The site on this AraC family ligand binding domain-containing protein from Mitsuokella jalaludinii mixes aromatic and aliphatic side chains with charged ones. A binder, here a nanobody, has to cover the greasy surface without leaving polar groups buried and unpaired.

Target sequence: MAIEEPGVLWRDGVYFYAASNFAKQHLFYPMWGATYELDSPYRIRRDYMDAYMIQYVARGALHFKLRGHHFVAKEGELVLLACREKNDYWSEGTARVKWFHFNGREVGPLLERIYETNGSGHMSTFFGARVEPLIDDILQGLMQ

Starting nanobody: EVQLVESGGGLVQAGGSLRLSCVASGITLSYYPSAWYRQPPGNERDWVATILADNTQYADSVKGRFTVSRDNAKNTLYLQMNSLEPEDTATYYCWDGMLSIWGQGTLVTVSS

Folding the sequences together gives this model.
Amino acid sequence: MAIEEPGVLWRDGVYFYAASNFAKQHLFYPMWGATYELDSPYRIRRDYMDAYMIQYVARGALHFKLRGHHFVAKEGELVLLACREKNDYWSEGTARVKWFHFNGREVGPLLERIYETNGSGHMSTFFGARVEPLIDDILQGLMQ
Amino acid sequence: EVQLVESGGGLVQAGGSLRLSCVASGITLSYYPSAWYRQPPGNERDWVATILADNTQYADSVKGRFTVSRDNAKNTLYLQMNSLEPEDTATYYCWDGMLSIWGQGTLVTVSS
């Protein structure tokens, strides 16, 4: 079937994981994710989703508007965001991104501490490149 | 206005079948995971089934008995429930991942 999501040229996914009640109460757990090849007009605008998200930019660039601030994540960079708050992101031309949603009772407090320490959810090429193999492992785990 | 509306619940005898529907408006179901959950009386909401594109997944308790499907032309999610058991008694909720929204639920009661 052709991909009907606007601005998605190709995808590997989307893969979904249904966490147990134990995981929901005690662990951080992934929910769904994919690798996307994007072009304009790809854009997501959300006021609320009960989840958190990691977006990794494998190629190209992705624009974000989070907590009233606009920034651009480029190749090798990673963005951690709370989907429970207004979130708005879009591709700048063609891009490849690897992403997943996740949750956990303690994710919110941890994310706030990361935002306070780092100034935002936007993380540099050094950090993103170190995490990319872990993101790949998570996406492979969702496939099963 | 974004809305999910479930229907098709009711009273059914053990061994029977029901088909639930969830009509979406204001969003398109085909881009994100859509799911059925259920909440047995006095218990937490439990996952039942998920569909995304052509991929389906089921809770162990319903595998082989329930089938989730979607009609993109009607923007409608379905749950076909066969070989119903009293333990399937619950309020069934439609959920969509685009906005992480819920319907108001439809009650299914399975009697012995």
């Amino acid at each position: 079937m052709a991909i009907e999501e606007p601005g998605v040229l190709w995808r590997d996914g989307v893969y979904f994981y249904a966490a147990s009640n134990f995981a929901k109460q005690h662990l951080f757990y992934p929910m769904w994710g994919a690798t996307y090849e994007l072009d304009s007009p790809y854009r997501i605008r959300r006021d609320y989703m009960d989840a958190y998200m990691i977006q990794y930019v494998a190629r190209g660039a992705l624009h974000f508007k989070l907590r009233g601030h606009h920034f651009v994540a480029k190749e090798g960079e990673l963005v951690l965001l709370a989907c429970r708050e207004k979130n708005d992101y879009w591709s700048e031309g063609t891009a490849r991104v690897k992403w997943f949603h996740f949750n956990g009772r303690e994710v919110g407090p941890l994310l706030e501490r990361i935002y306070e320490t780092n100034g935002s959810g936007h993380m540099s090429t050094f950090f993103g490149a170190r995490v990319e193999p872990l993101i790949d492992d998570i996406l492979q785990g969702l496939m099963q | 206005e974004v809305q999910l509306v479930e229907s098709g619940g009711g009273l059914v005898q053990a061994g029977g079948s029901l088909r639930l529907s969830c009509v979406a408006s204001g969003i398109t179901l085909s881009y994100y995971p859509s799911a059925w959950y259920r909440q047995p009386p006095g218990n937490e909401r439990d996952w039942v089934a998920t569909i995304l594109a052509d991929n389906t997944q089921y809770a162990d308790s319903v595998k082989g008995r329930f089938t989730v499907s979607r009609d993109n032309a009607k923007n409608t999610l379905y749950l076909q429930m066969n070989s119903l058991e009293p333990e399937d008694t619950a309020t069934y909720y439609c959920w969509d991942g685009m906005l992480s929204i819920w319907g108001q639920g439809t009650l299914v009661t399975v009697s012995s």

All structures and outcomes here are computed predictions, with nothing measured in a lab. Numbering runs sequentially along each chain rather than by an antibody scheme, and residues are the binder's unless marked as the target's. Each trial modifies the parent, the best design so far, and only an improvement replaces it.

## Trial 1: Y31H+P33I+N55M

In CDR1, Y31 lies against target E4, E5 and P6, and P33 against target F16 and W32; N55 in CDR2 has no stable partner. For this binder, Y31H+P33I+N55M is predicted to hinder binding. The variant cannot be placed reliably, so contacts offer no explanation.

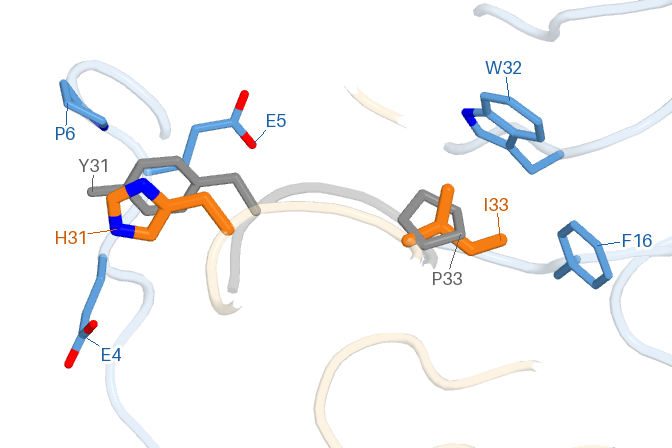
Y31H and P33I overlaid on the parent's pose near target E4, E5, P6, F16 and W32, with old side chains gray, new ones orange and target residues blue. These views use one predicted model apiece and draw its polar contacts as dashes; the discussion ignores those that don't recur across predictions.

## Trial 2: G97L

G97 in CDR3 grazes target W32 and M49. The predicted effect of G97L on binding, judged against the parent, is neutral, so glycine stays. Leucine reaches target F16 and W32, but the pose shifts and W47 and P33, respectively, lose those partners. The gains and losses probably cancel.

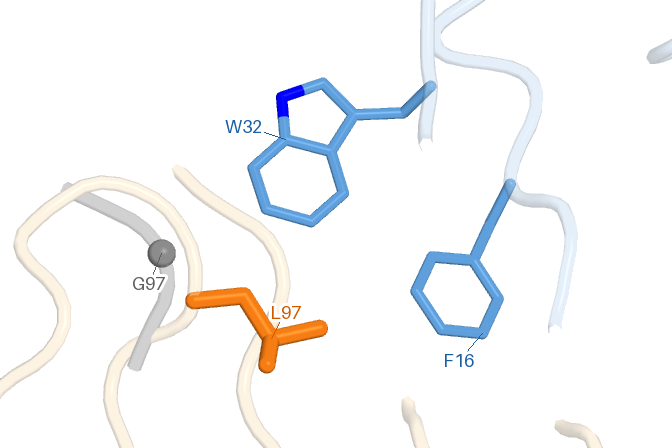
G97L beside target F16 and W32.

## Trial 3: T50Y

T50 in CDR2 rests on target F16. Modelled binding under T50Y is impaired. No dependable pose emerges; perhaps the ring is too large for the space threonine occupies.

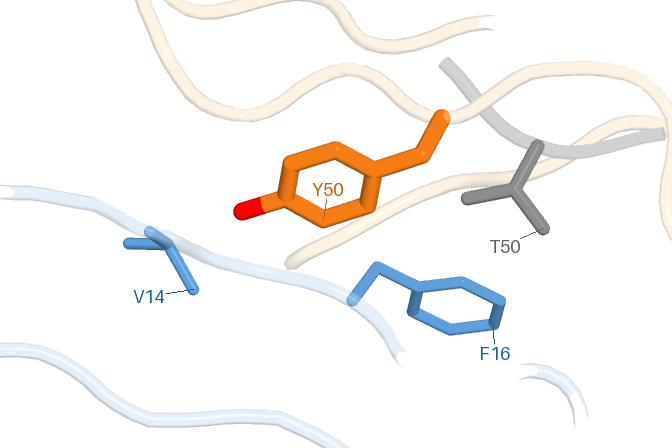
T50Y with target V14 and F16.

## Trial 4: M98S

M98 in CDR3 only brushes target R46 and M49. M98S is predicted to help binding and is carried forward. Serine keeps those light contacts, while in CDR1, S30 and Y32 gain hydrogen bonds to target E4 and E5, and P33 meets target V14. Removing a long, little-used side chain may let the neighboring loop settle.

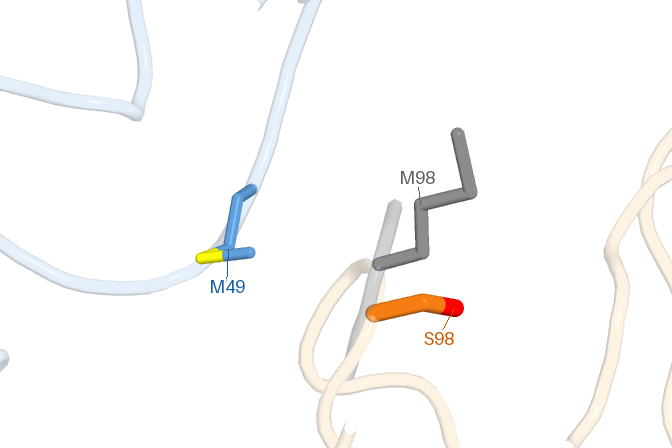
M98S near target M49.

## Trial 5: Q57Y

Q57 in CDR2 hydrogen-bonds to the backbone of target F16. The computed effect of Q57Y on binding is a reduction. Tyrosine merely skims target V14, Y15 and F16, and the new Y32 and P33 contacts disappear. Extra packing by L52 apparently cannot repay the lost hydrogen bonds.

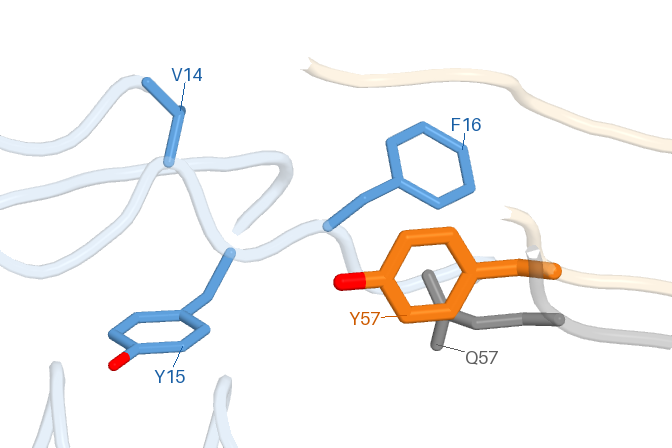
Q57Y alongside target V14, Y15 and F16.

## Trial 6: L52I

L52 in CDR2 sits against target V14. Predicted binding under L52I is improved, making this the parent. Isoleucine touches both V14 and F16 of the target, and Y31 gains hydrogen bonds with target E4 and R11. Branching nearer the backbone seems to fit this hydrophobic patch better at the same size.

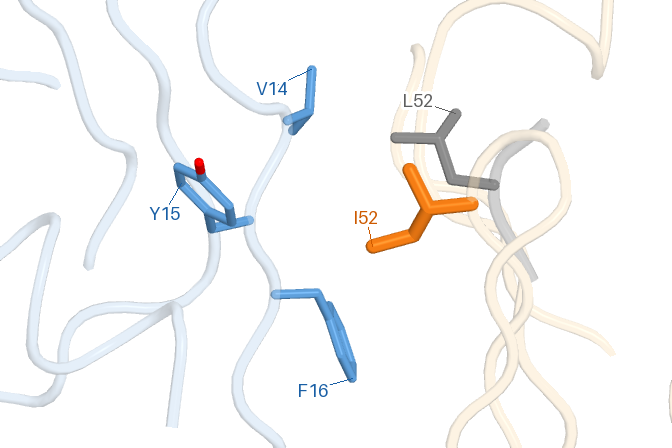
L52I with target V14, Y15 and F16.

## Trial 7: P33V+I52F+A53Y

P33 and I52 share target V14 and F16, with P33 also on target W32; A53 has no consistent contact. P33V+I52F+A53Y is expected to hinder binding severely. The pose is uncertain; crowding by the new rings and loss of proline's rigidity are both possible causes.

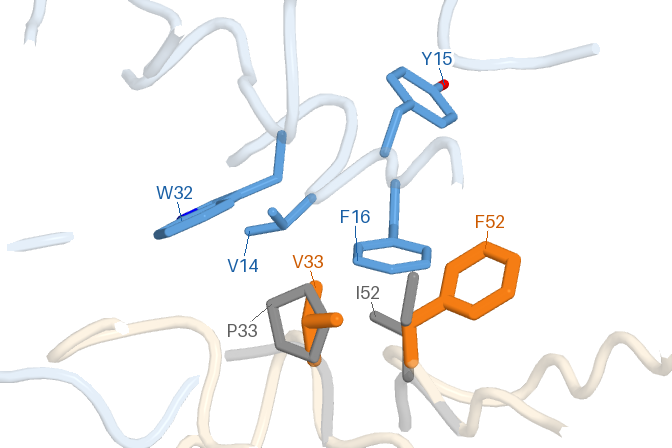
I52F and P33V overlaid on the parent's pose, with target V14, Y15, F16 and W32.

## Trial 8: L29F+Y31V+Y32D

In CDR1, L29 has no stable partner, Y31 engages target E4, E5, P6 and R11, and Y32 engages target E5 and W99. The predicted effect of L29F+Y31V+Y32D on binding is an improvement, and all three are kept.

F29 grazes target I3, V31 rests on target I3 and E5, and D32 brushes target W32 and M49. The pose shifts, bringing I52 onto target W32 and Q57 against target F16. Shedding the tyrosines may let CDR2 seat better, though no substitution can be credited alone.

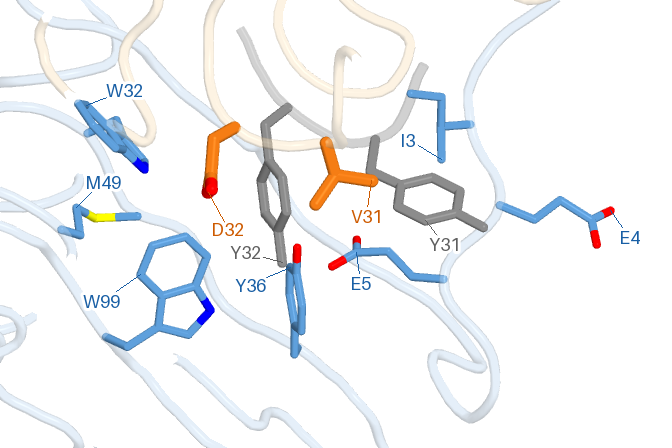
Y31V and Y32D among target I3, E4, E5, W32, M49 and W99.

## Trial 9: S30Y+V31H+G97F

S30 skims target I3, V31 contacts target I3 and E5, and G97 lightly touches target W32 and M49. Computed binding under S30Y+V31H+G97F is greatly impaired. Y30 finds no partner and H31 retains only target E5. F97 reaches target F16, M31 and W32 while P33 loses target F16, hinting again that bulk at 97 competes with existing packing.

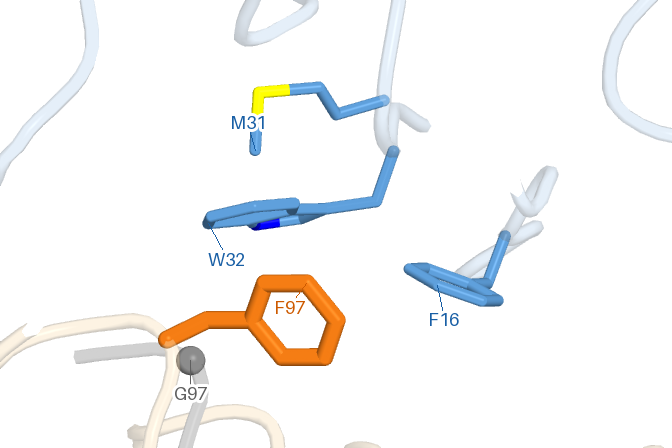
G97F beside target F16, M31 and W32.

## Trial 10: L99P

L99 in CDR3 makes glancing contact with target Y48. L99P is predicted to hinder binding strongly. Proline meets target M31 and D50, and D32 gains a salt bridge to target R46, but V31 and N72 lose their hold on the target's N-terminus. These contacts hardly explain so large a drop; proline may strain the loop.

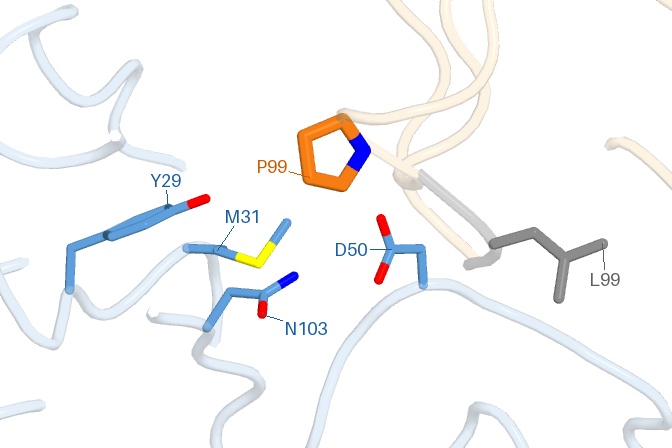
L99P near target Y29, M31, D50 and N103, with the parent overlaid on the new pose.

## Trial 11: V31N+I52V+S100R

V31 lies on target I3 and E5, and I52 on target V14, F16 and W32, while S100 grazes target D50. The modelled effect of V31N+I52V+S100R on binding is a large reduction. No reliable pose results, so thinner hydrophobic packing and arginine's bulk remain guesses at the cause.

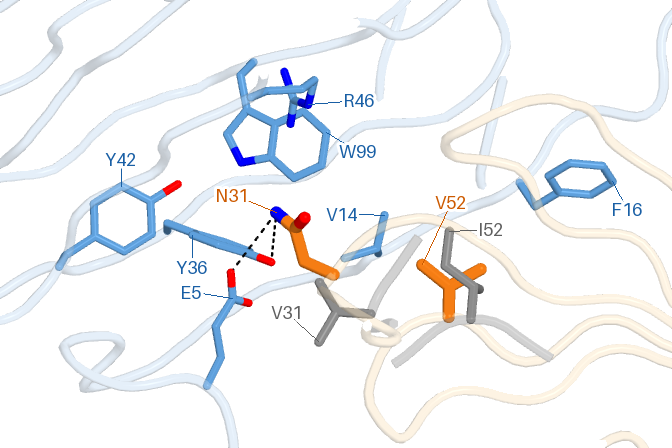
V31N and I52V with target residues including E5, V14 and F16.

## Trial 12: S34T+A53V+Q57Y

S34 has no stable contact, A53 touches target V14, and Q57 both leans on target F16 and hydrogen-bonds to its backbone. Predicted binding under S34T+A53V+Q57Y is improved, and the variant becomes the parent.

T34 remains without a partner, while V53 meets target E5 and R11. Y57 lies against target Y15 and F16 and hydrogen-bonds to the backbone of target V14. In CDR3, S98 and S100 gain hydrogen bonds to target D50, and L99 settles on target Y48. Since Q57Y alone was unfavorable earlier, its fit probably depends on its companions or on the intervening changes.

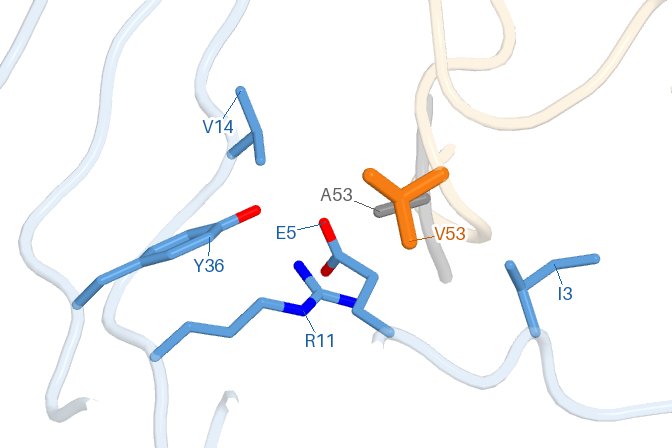
A53V among target I3, E5, R11, V14 and Y36.

## Trial 13: D54T+N55Q+S100K

D54 forms a salt bridge with target R11. N55 hydrogen-bonds to that arginine and the target backbone at G13 and V14, and S100 to target D50. D54T+N55Q+S100K is expected to hinder binding greatly. The variant has no trustworthy pose, plausibly because several short polar links are disturbed together.

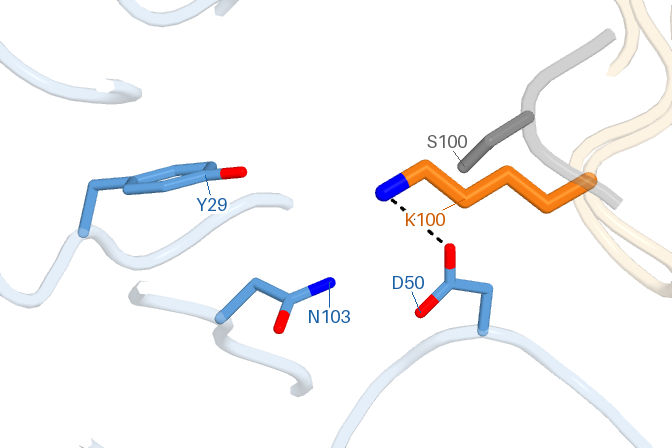
S100K near target Y29, D50 and N103.

## Trial 14: D54I

Here only D54, the CDR2 partner of target R11, changes. The predicted effect of D54I on binding is a reduction. Isoleucine touches target A2 instead and other contacts hold, suggesting that the salt bridge is worth more than this small hydrophobic contact.

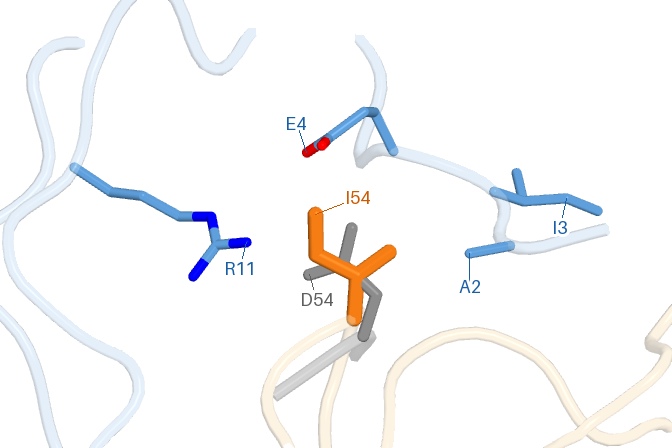
D54I with target A2, I3, E4 and R11.

## Trial 15: D32S

D32 in CDR1 now rests against target M49. Modelled binding under D32S is impaired. Serine finds no lasting partner, and P33 and W95 both lose target F16, although W95 gains target W32 and S98 gains target M49. Aspartate's extra reach may help keep the loops aligned over the aromatic patch.

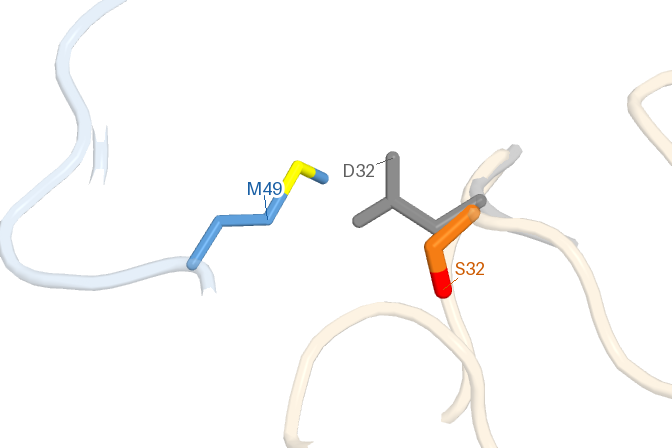
D32S beside target M49.

## Trial 16: V31Y+Y57Q+S98D

V31 now only skims target I3 and E5, Y57 spans target V14 to F16, and S98 pairs backbone to backbone with target D50. V31Y+Y57Q+S98D is predicted to hinder binding. Y31 and Q57 recover their starting contacts, and D98 keeps the backbone bond. Lost packing on target Y15, or an acid beside target D50, could be responsible.

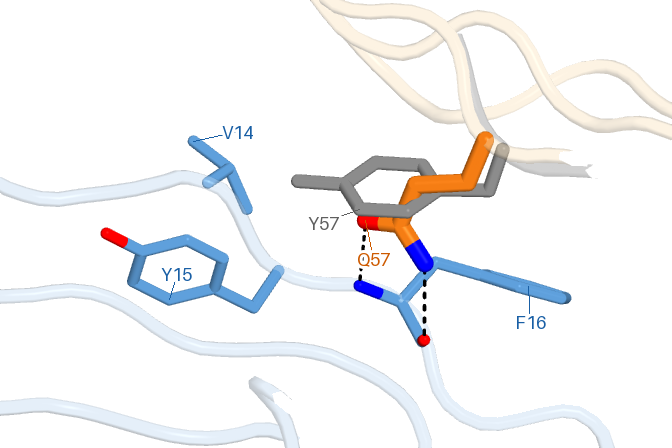
Y57Q alongside target V14, Y15 and F16.

## Trial 17: I52L+D54Q+S98D

I52 contacts target V14 and W32, D54 pairs with target R11, and S98 bonds to the backbone of target D50. The computed effect of I52L+D54Q+S98D on binding is a large reduction. The pose is unresolved, but earlier single substitutions suggest that losing both isoleucine and the salt bridge is costly.

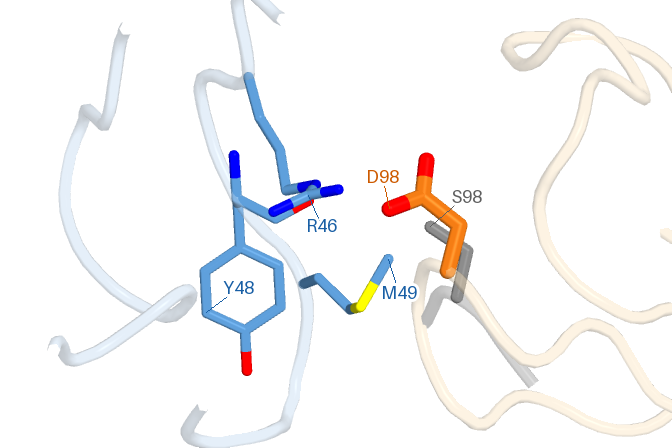
S98D near target R46, Y48 and M49.

## Trial 18: D32I+T50I+I52Y

D32 touches target M49, T50 target F16, and I52 target V14 and W32. Predicted binding under D32I+T50I+I52Y is severely impaired. No credible placement is found; the larger side chains may overfill the center of the interface.

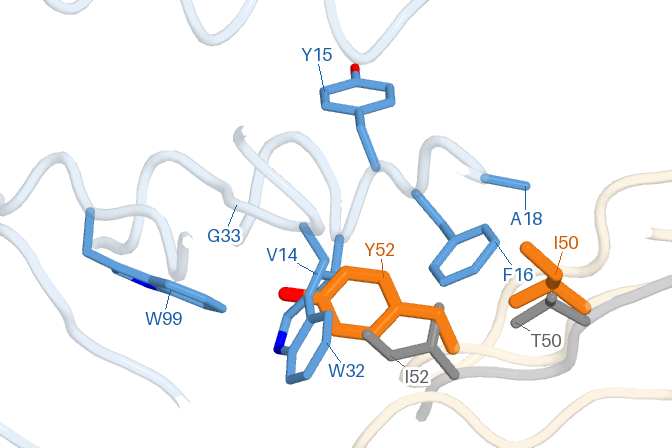
I52Y and T50I overlaid on the parent's pose, with target residues including V14, F16 and W32.

## What the target wants

The best design comes from trial 12 and is predicted to bind far better than the start, with a confidently modelled interface. It carries L29F+Y31V+Y32D+S34T+L52I+A53V+Q57Y+M98S.

Final nanobody: EVQLVESGGGLVQAGGSLRLSCVASGITFSVDPTAWYRQPPGNERDWVATIIVDNTYYADSVKGRFTVSRDNAKNTLYLQMNSLEPEDTATYYCWDGSLSIWGQGTLVTVSS

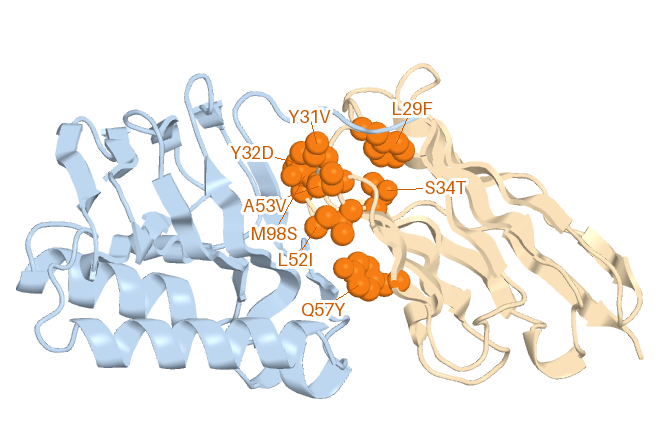
The final complex, with the target pale blue, the binder pale orange and side chains that differ from the start as orange spheres.

The predictions favor compact side chains over target V14, F16 and W32: proline at 33, threonine at 50 and isoleucine rather than leucine at 52, flanked by W47 and W95. Tyrosine at 57 extends this cover to target Y15, but appears favorable only in the later setting that includes T34 and V53.

Around that core, they favor short polar residues. D54 and N55 engage target R11, S98 and S100 hydrogen-bond to target D50, and D32 leans on target M49. Single substitutions support the choices at 32, 54 and 98, whereas 55 and 100 were changed only in groups.

The predictions argue against tyrosine at 50, proline at 99 and removing the acid at 54. Aromatics at 52 also look unfavorable, on evidence from combinations only. Bulk at 97 brings no predicted benefit, as its new contacts come with the loss of existing ones.